Designing a minibinder against a resuscitation-promoting factor core domain

This site asks a binder to cover a largely helical surface where hydrophobic side chains are mixed with lysines, acids and amides. Burying the greasy parts is useful, but any polar group buried with them needs a partner to replace the water it loses. The target is a resuscitation-promoting factor core lysozyme-like domain-containing protein from Adineta steineri.

Target sequence: MSLDKFLAAIRSKESSNNYKAQNSHSSASGAYQFIDKTWKSLGGSAAHAKDADSNEQDKIAVQWATHLLKKYNNDYHKAARAWNQGEPVAERDSNAGKAYADDVIQRMNK

Starting binder, 65 residues: QFTKEQLIEMLIEASIEAIKYAYENEDEEDDGDDIANRMSPLSPEEVVKNAIEDIIYLIKLLRKQ

Predicted structure:
């Protein structure tokens, strides 16, 4: 299933599947590296994604991936660019996040 | 890993919590900090609309598989 492959690719690239990961330069945390503002806006129960169990982190990631895929008409490359750069940047700059998305697509195809 | 039913249930649960959060915090100003914000700003009503559309989309996507 492509959604499951997409989430696995994001998880492996963002944190090497480490549900406790913390980015040293931002609030991004957990397996999917959600920043705190996005995490809370998506309904995350803890203040930081890494403080939630893996089932909750997966649930929020399903929500976010579904939103992006619906918004971008099932374009996994653009969804990955938006995961990396945020929606506004990905929508106004087609080159933003391209290397990240190329890698995500490659991971999905393994 | 996840069944189709599990994915739908997960999305519904997360959507309910996101809607609750949006209405509980609807008076918060969006100061336009695009660098720190990975998602487009949404009003609570837009959060509800997107949640419904996303759930329908996922159901349709999974039924095609």
């Amino acid at each position: 299933m492509s959604l499951d492959k997409f989430l696995a690719a994001i998880r492996s690239k963002e944190s090497s599947n480490n549900y406790k990961a913390q980015n040293s330069h931002s609030s991004a945390s957990g397996a999917y590296q959600f920043i705190d503002k996005t995490w809370k806006s998506l309904g995350g129960s803890a203040a930081h994604a890494k403080d939630a169990d893996s089932n909750e982190q997966d649930k929020i990631a399903v929500q976010w991936a579904t939103h992006l895929l619906k918004k971008y008409n099932n374009d996994y490359h653009k969804a990955a660019r938006a995961w990396n750069q945020g929606e506004p940047v990905a929508e106004r700059d087609s080159n933003a996040g391209k290397a990240y998305a190329d890698d995500v697509i490659q991971r999905m195809n393994k | 890993q996840f069944t189709k039913e599990q994915l739908i249930e997960m999305l519904i649960e997360a959507s309910i919590e996101a809607i609750k959060y949006a209405y509980e915090n609807e008076d918060e100003e969006d100061d336009g900090d695009d660098i720190a914000n990975r998602m487009s700003p949404l009003s609570p009503e837009e959060v509800v609309k997107n949640a419904i559309e996303d759930i329908i989309y996922l159901i349709k996507l999974l039924r095609k598989q």

The binder meets the target with two helices and the long loop between them. Every structure and effect on binding here is a model's prediction, not a measurement. Edits always refer to the binder, and each mutant is made from and compared with the best so far, the working design.

The first mutant combines R38S, Y57F and L61Y, and comes out ahead in the prediction. F57 still lies against target L69 and K70, and rests on target N74 where the tyrosine made a hydrogen bond. Y61 reaches further than leucine, covering target N74 and hydrogen bonding to target Y76. S38 loses arginine's backbone bond to target E87. The added reach at 61 may help, but no edit is isolated. All three enter the working design.

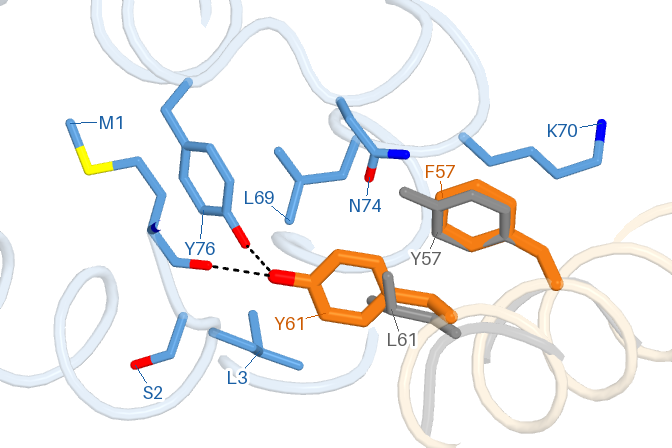
Y57F and L61Y near target L69, K70, N74 and Y76, with old side chains gray, new ones orange and target residues blue. These views use one predicted model apiece and draw its polar contacts as dashes; the text follows the consensus of the predictions, so the two can differ.

F2R with Y21L and F57L is predicted to bind far worse. The mutant has no reliable pose, so only the old contacts offer clues: F2 sits against target D58, Y21 against target K40 and S41, and F57 against target L69, K70 and N74. Removing three aromatic rings together plausibly costs too much packing.

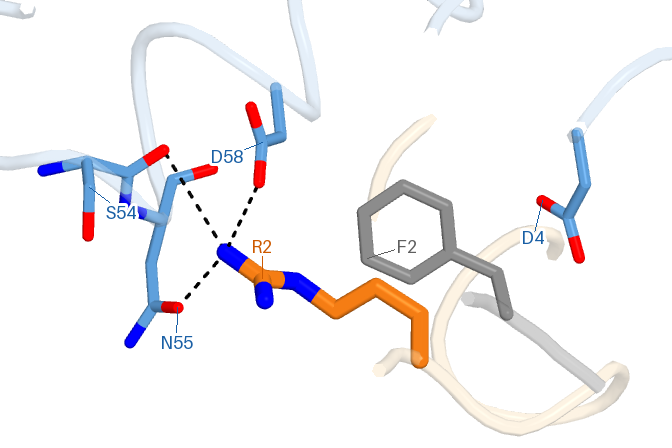
F2R near target D4, S54, N55 and D58.

S38V is predicted to be tolerated, with no gain. Serine and valine both only graze target T38 and E87, so the side chain seems to matter little. S38 stays.

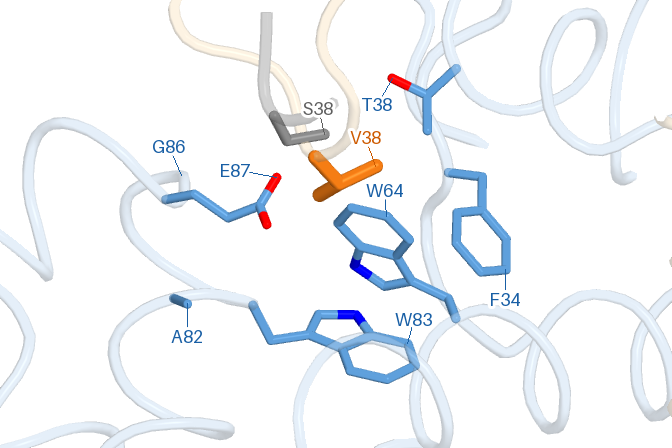
S38V near target T38, W64 and E87.

D54P plus F57Y falls far behind in the prediction, and the model cannot place the binder with confidence. D54 makes only light contact with target T66, H67 and K70, but proline there is likely to disrupt the second helix. Tyrosine at 57 is compatible with the starting pose, which makes proline a suspect, though an unproven one.

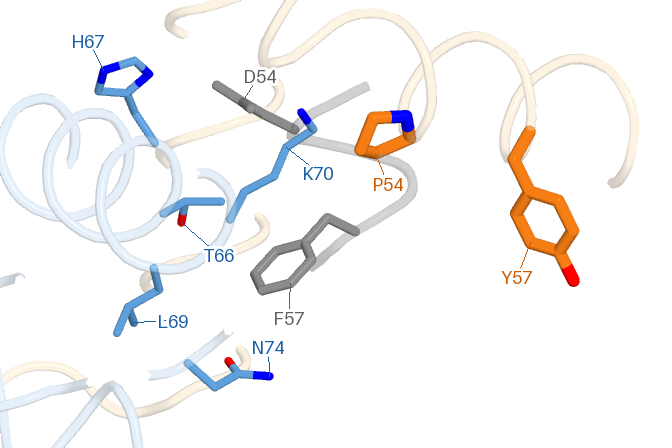
F57Y and D54P laid onto the working design's pose, near target T66, H67, L69, K70 and N74.

Pairing D33E with F57K is predicted to be severely damaging, again leaving no dependable pose. D33 only brushes target K37, and glutamate keeps its charge. Lysine at 57 seems the likelier problem, since it replaces a packed ring with a positive charge beside target K70.

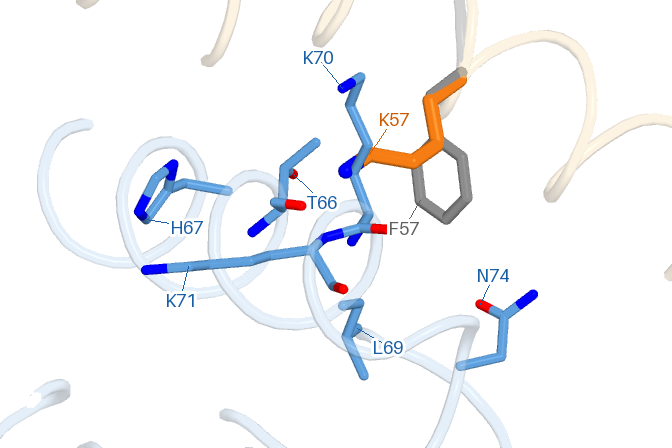
F57K laid onto the working design's pose, near target L69, K70, K71 and N74.

A14S is predicted to be advantageous. Alanine in the first helix simply rests against target K59 and Q63. Serine keeps that fit, also touches target I60, and hydrogen bonds to target Q63 and the backbone of target K59. A small hydroxyl apparently satisfies polar groups without needing much more room. S14 joins the working design.

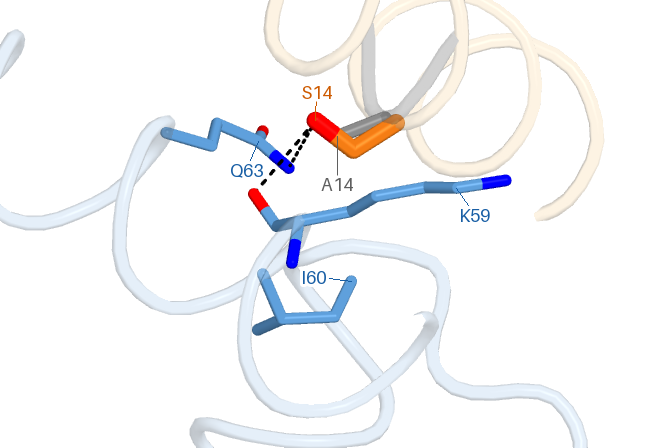
A14S beside target K59, I60 and Q63.

S40P leaves predicted binding about level. Serine in this loop position skims target S41, and proline skims target E87 instead, so little is exchanged. The edit is not kept.

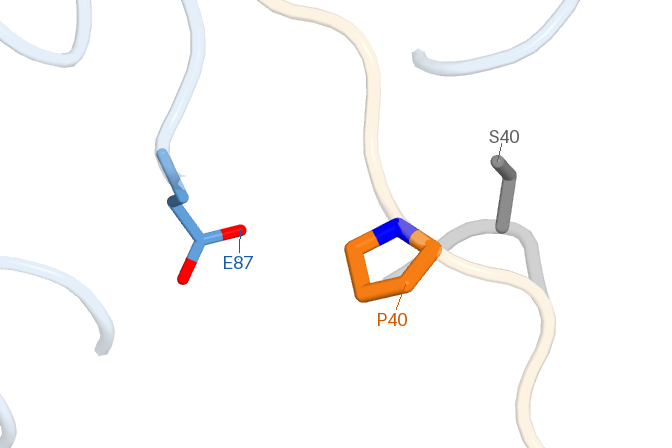
S40P near target E87, with the old binder laid onto the new pose.

The model is indifferent to N25H. Neither side chain holds a steady contact with the target, and although some backbone hydrogen bonds come and go elsewhere, N25 remains.

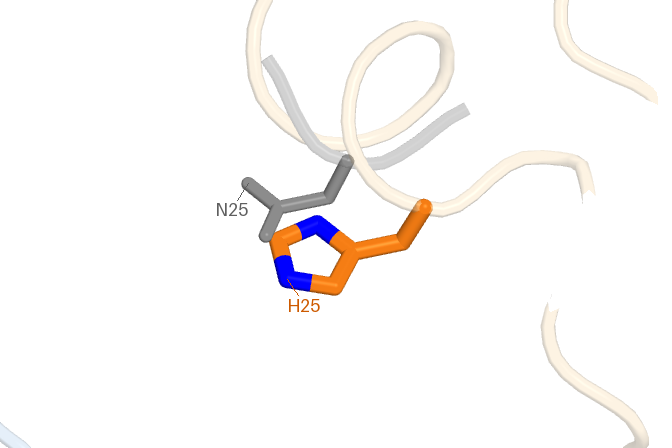
N25H, with no target residue close enough to be drawn.

K4H, L7F and E53F together come out roughly even in the prediction. F7 adds target D4 to leucine's contacts with target M1, L3 and V62. Meanwhile H4 loosens contact with target M1, and F53 gives up the salt bridge to target K70. Gains and losses may cancel, and none of these edits is carried forward.

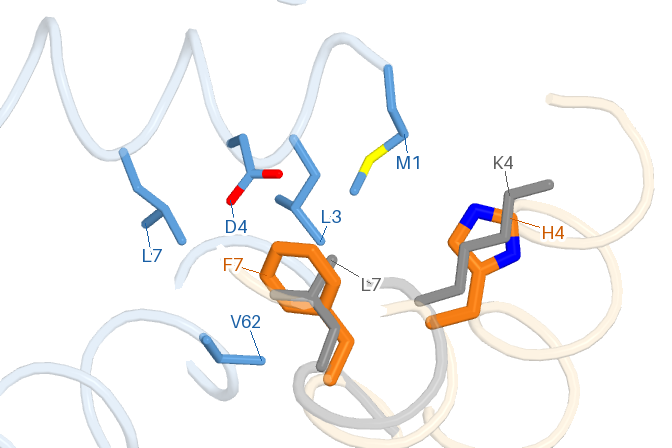
L7F and K4H near target M1, L3, D4 and V62.

Q1M makes no appreciable difference to the prediction. Either residue at the binder's tip just grazes target D4, so the working design keeps glutamine.

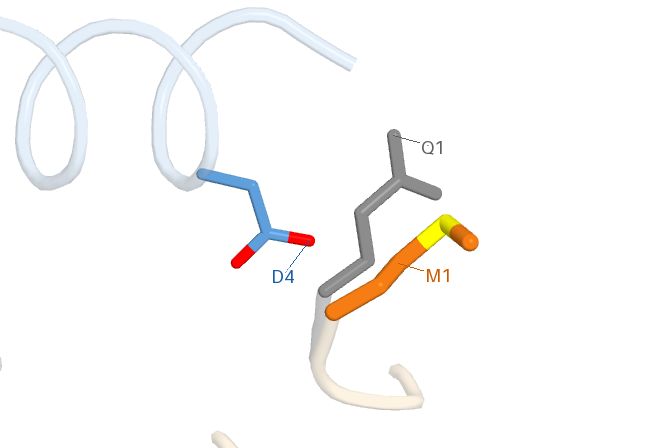
Q1M near target D4.

With F2M, L11V and F57V, the mutant is much less likely to bind, by the model, and no pose is trustworthy. Two rings disappear, along with the leucine that lies on target Q63 and T66. Valine is shorter and a poorer helix former, so both packing and helix stability could suffer.

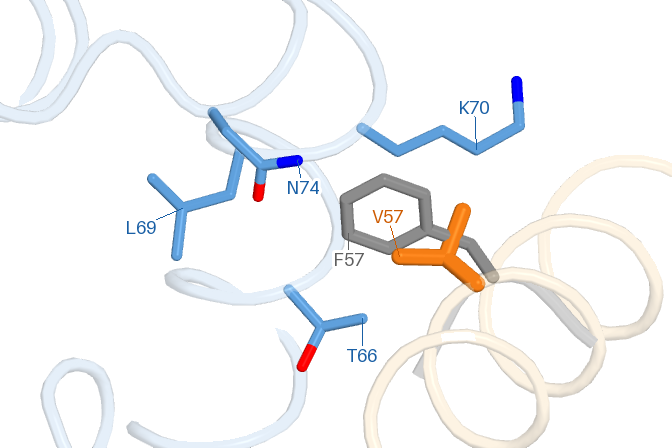
F57V laid onto the working design's pose, near target T66, L69, K70 and N74.

F2L with S40P is predicted to bind worse. P40 settles against target E87, but L2 holds no steady contact, whereas phenylalanine packs against target D58 and makes a backbone hydrogen bond to target D4. Since S40P alone is neutral, losing the ring is the likelier cause. The working design is unchanged.

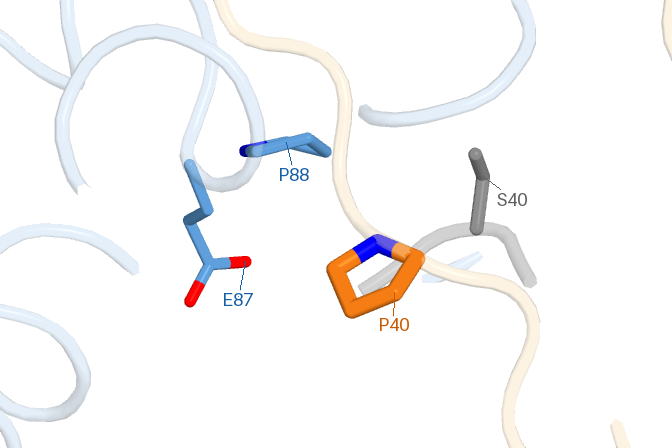
S40P near target E87 and P88, with the old binder laid onto the new pose.

F2Y with A18S comes out ahead in the prediction. Y2 keeps the ring against target D58 and adds hydrogen bonds to it and to target N55. S18 keeps alanine's contact with target L42 and hydrogen bonds to target Q63. Each adds a hydroxyl beside polar partners while preserving packing, so either or both could be responsible. Both go into the working design.

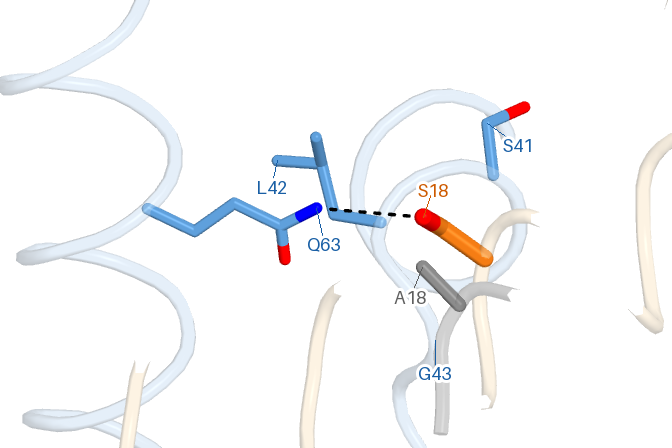
A18S near target S41, L42, G43 and Q63.

L62F is predicted to be damaging. Both side chains lie against target M1, but neighboring binder Y61 now loses its contacts with target L3 and Y76. The bulkier ring may be crowding this end of the interface, and L62 is retained.

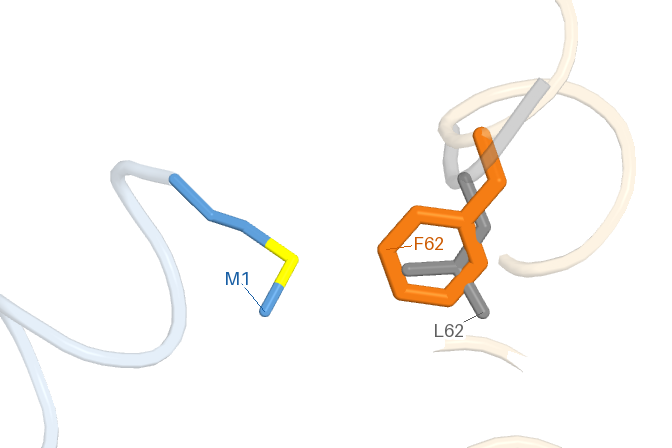
L62F beside target M1.

The mutant carrying Y21S, E29W and E53D is less likely to bind, by the model. S21 trades the ring's packing on target K40 and S41 for a hydrogen bond to the backbone of target K40. W29 loses glutamate's backbone bond to target K37. D53 preserves the salt bridge to target K70, so suspicion falls on the other two edits. None is kept.

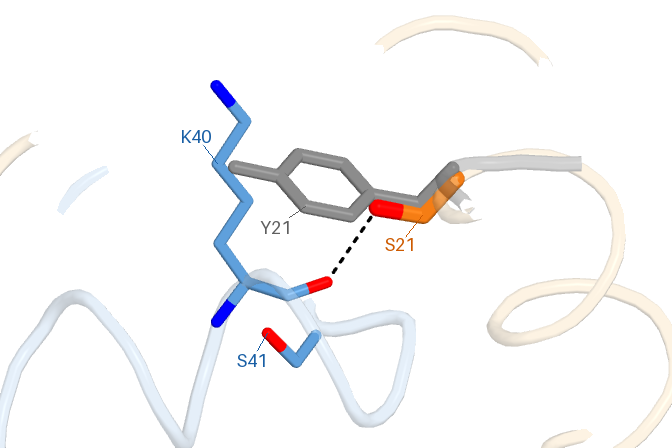
Y21S beside target K40 and S41.

I35N with F57E is predicted to bind much worse, with no credible pose. Binder I35 has only glancing contact with target I35 and G86. Glutamate at 57 could in principle pair with target K70, but probably cannot replace a ring lying across target L69 and the lysine's hydrocarbon chain.

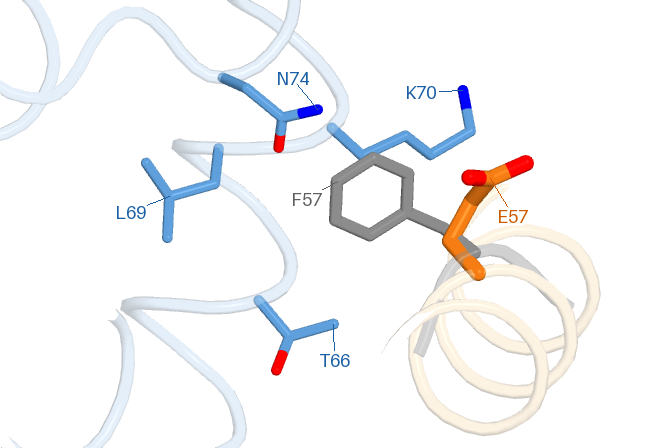
F57E near target T66, L69, K70 and N74.

N50Q is predicted to be tolerated, without benefit. The longer amide packs against and hydrogen bonds to target H67, which asparagine scarcely reaches. Elsewhere binder Y61 loses its bond to target Y76 and binder E53 its packing on target K70, perhaps offsetting the gain. N50 stays.

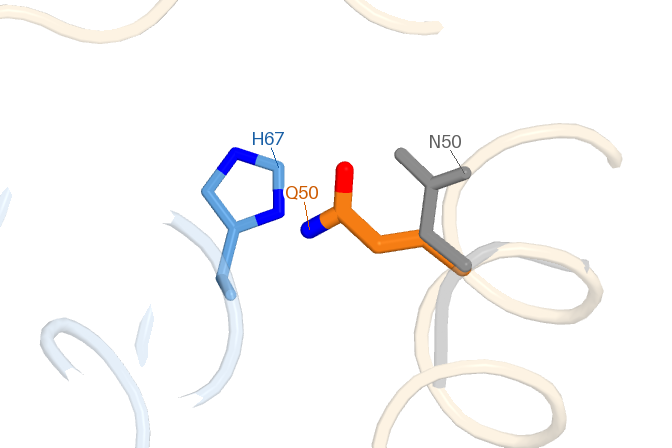
N50Q beside target H67.

D54L with F57Y lands far behind in the prediction. The pose shifts, L54 lacks aspartate's contact with target H67, and Y57 has no steady partner. Binder S38, M39 and E53 lose contacts too. Both mutants that restore tyrosine also replace D54, so the aspartate may matter more than its modest contacts suggest, but the effects cannot be separated.

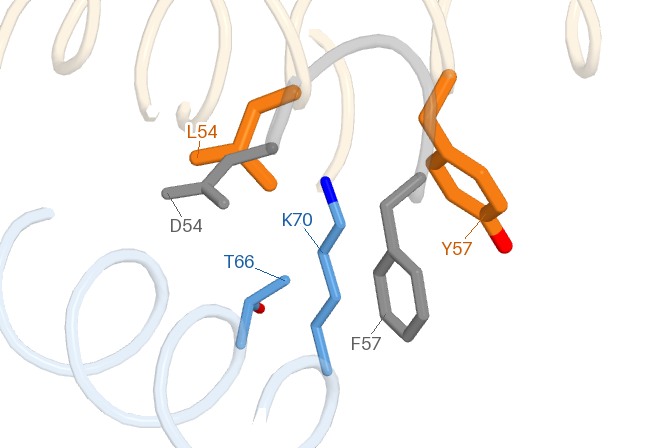
F57Y and D54L near target T66 and K70, with the old binder laid onto the new pose.

The best design overall carries F2Y, A14S, A18S, R38S, Y57F and L61Y. It has a confidently modelled interface and is predicted to bind far better than the start.

Final binder: QYTKEQLIEMLIESSIESIKYAYENEDEEDDGDDIANSMSPLSPEEVVKNAIEDIIFLIKYLRKQ

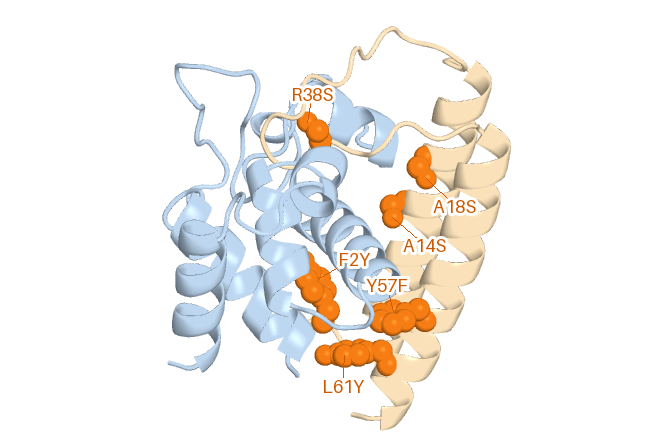
The whole final complex, with the target pale blue, the binder pale orange and side chains that differ from the start as orange spheres.

For this target, the predictions favor aromatic packing combined with well-placed hydroxyls. Around the first helix, that means tyrosine at binder position 2 for target N55 and D58, serines at 14 and 18 for target Q63, and a ring at 21 over target K40 and S41. The serine at 14 is the only improvement shown in isolation. Binder L7 and L11 supply packing, and E13 pairs with target K59. In the loop, binder residues 37 to 40 bond to the target largely through backbone groups, while M39 fits against target T38, L42 and W64.

On the second helix, the predictions favor phenylalanine at 57 over target L69, K70 and N74, tyrosine at 61 reaching target L3 and Y76, and aspartate at 54 beside target H67. Every large predicted loss includes replacing F57, although always alongside other edits. The changes to avoid, on this evidence, are smaller or charged residues at 57, proline or leucine at 54, extra bulk at 62, and loss of the ring at 2 or 21.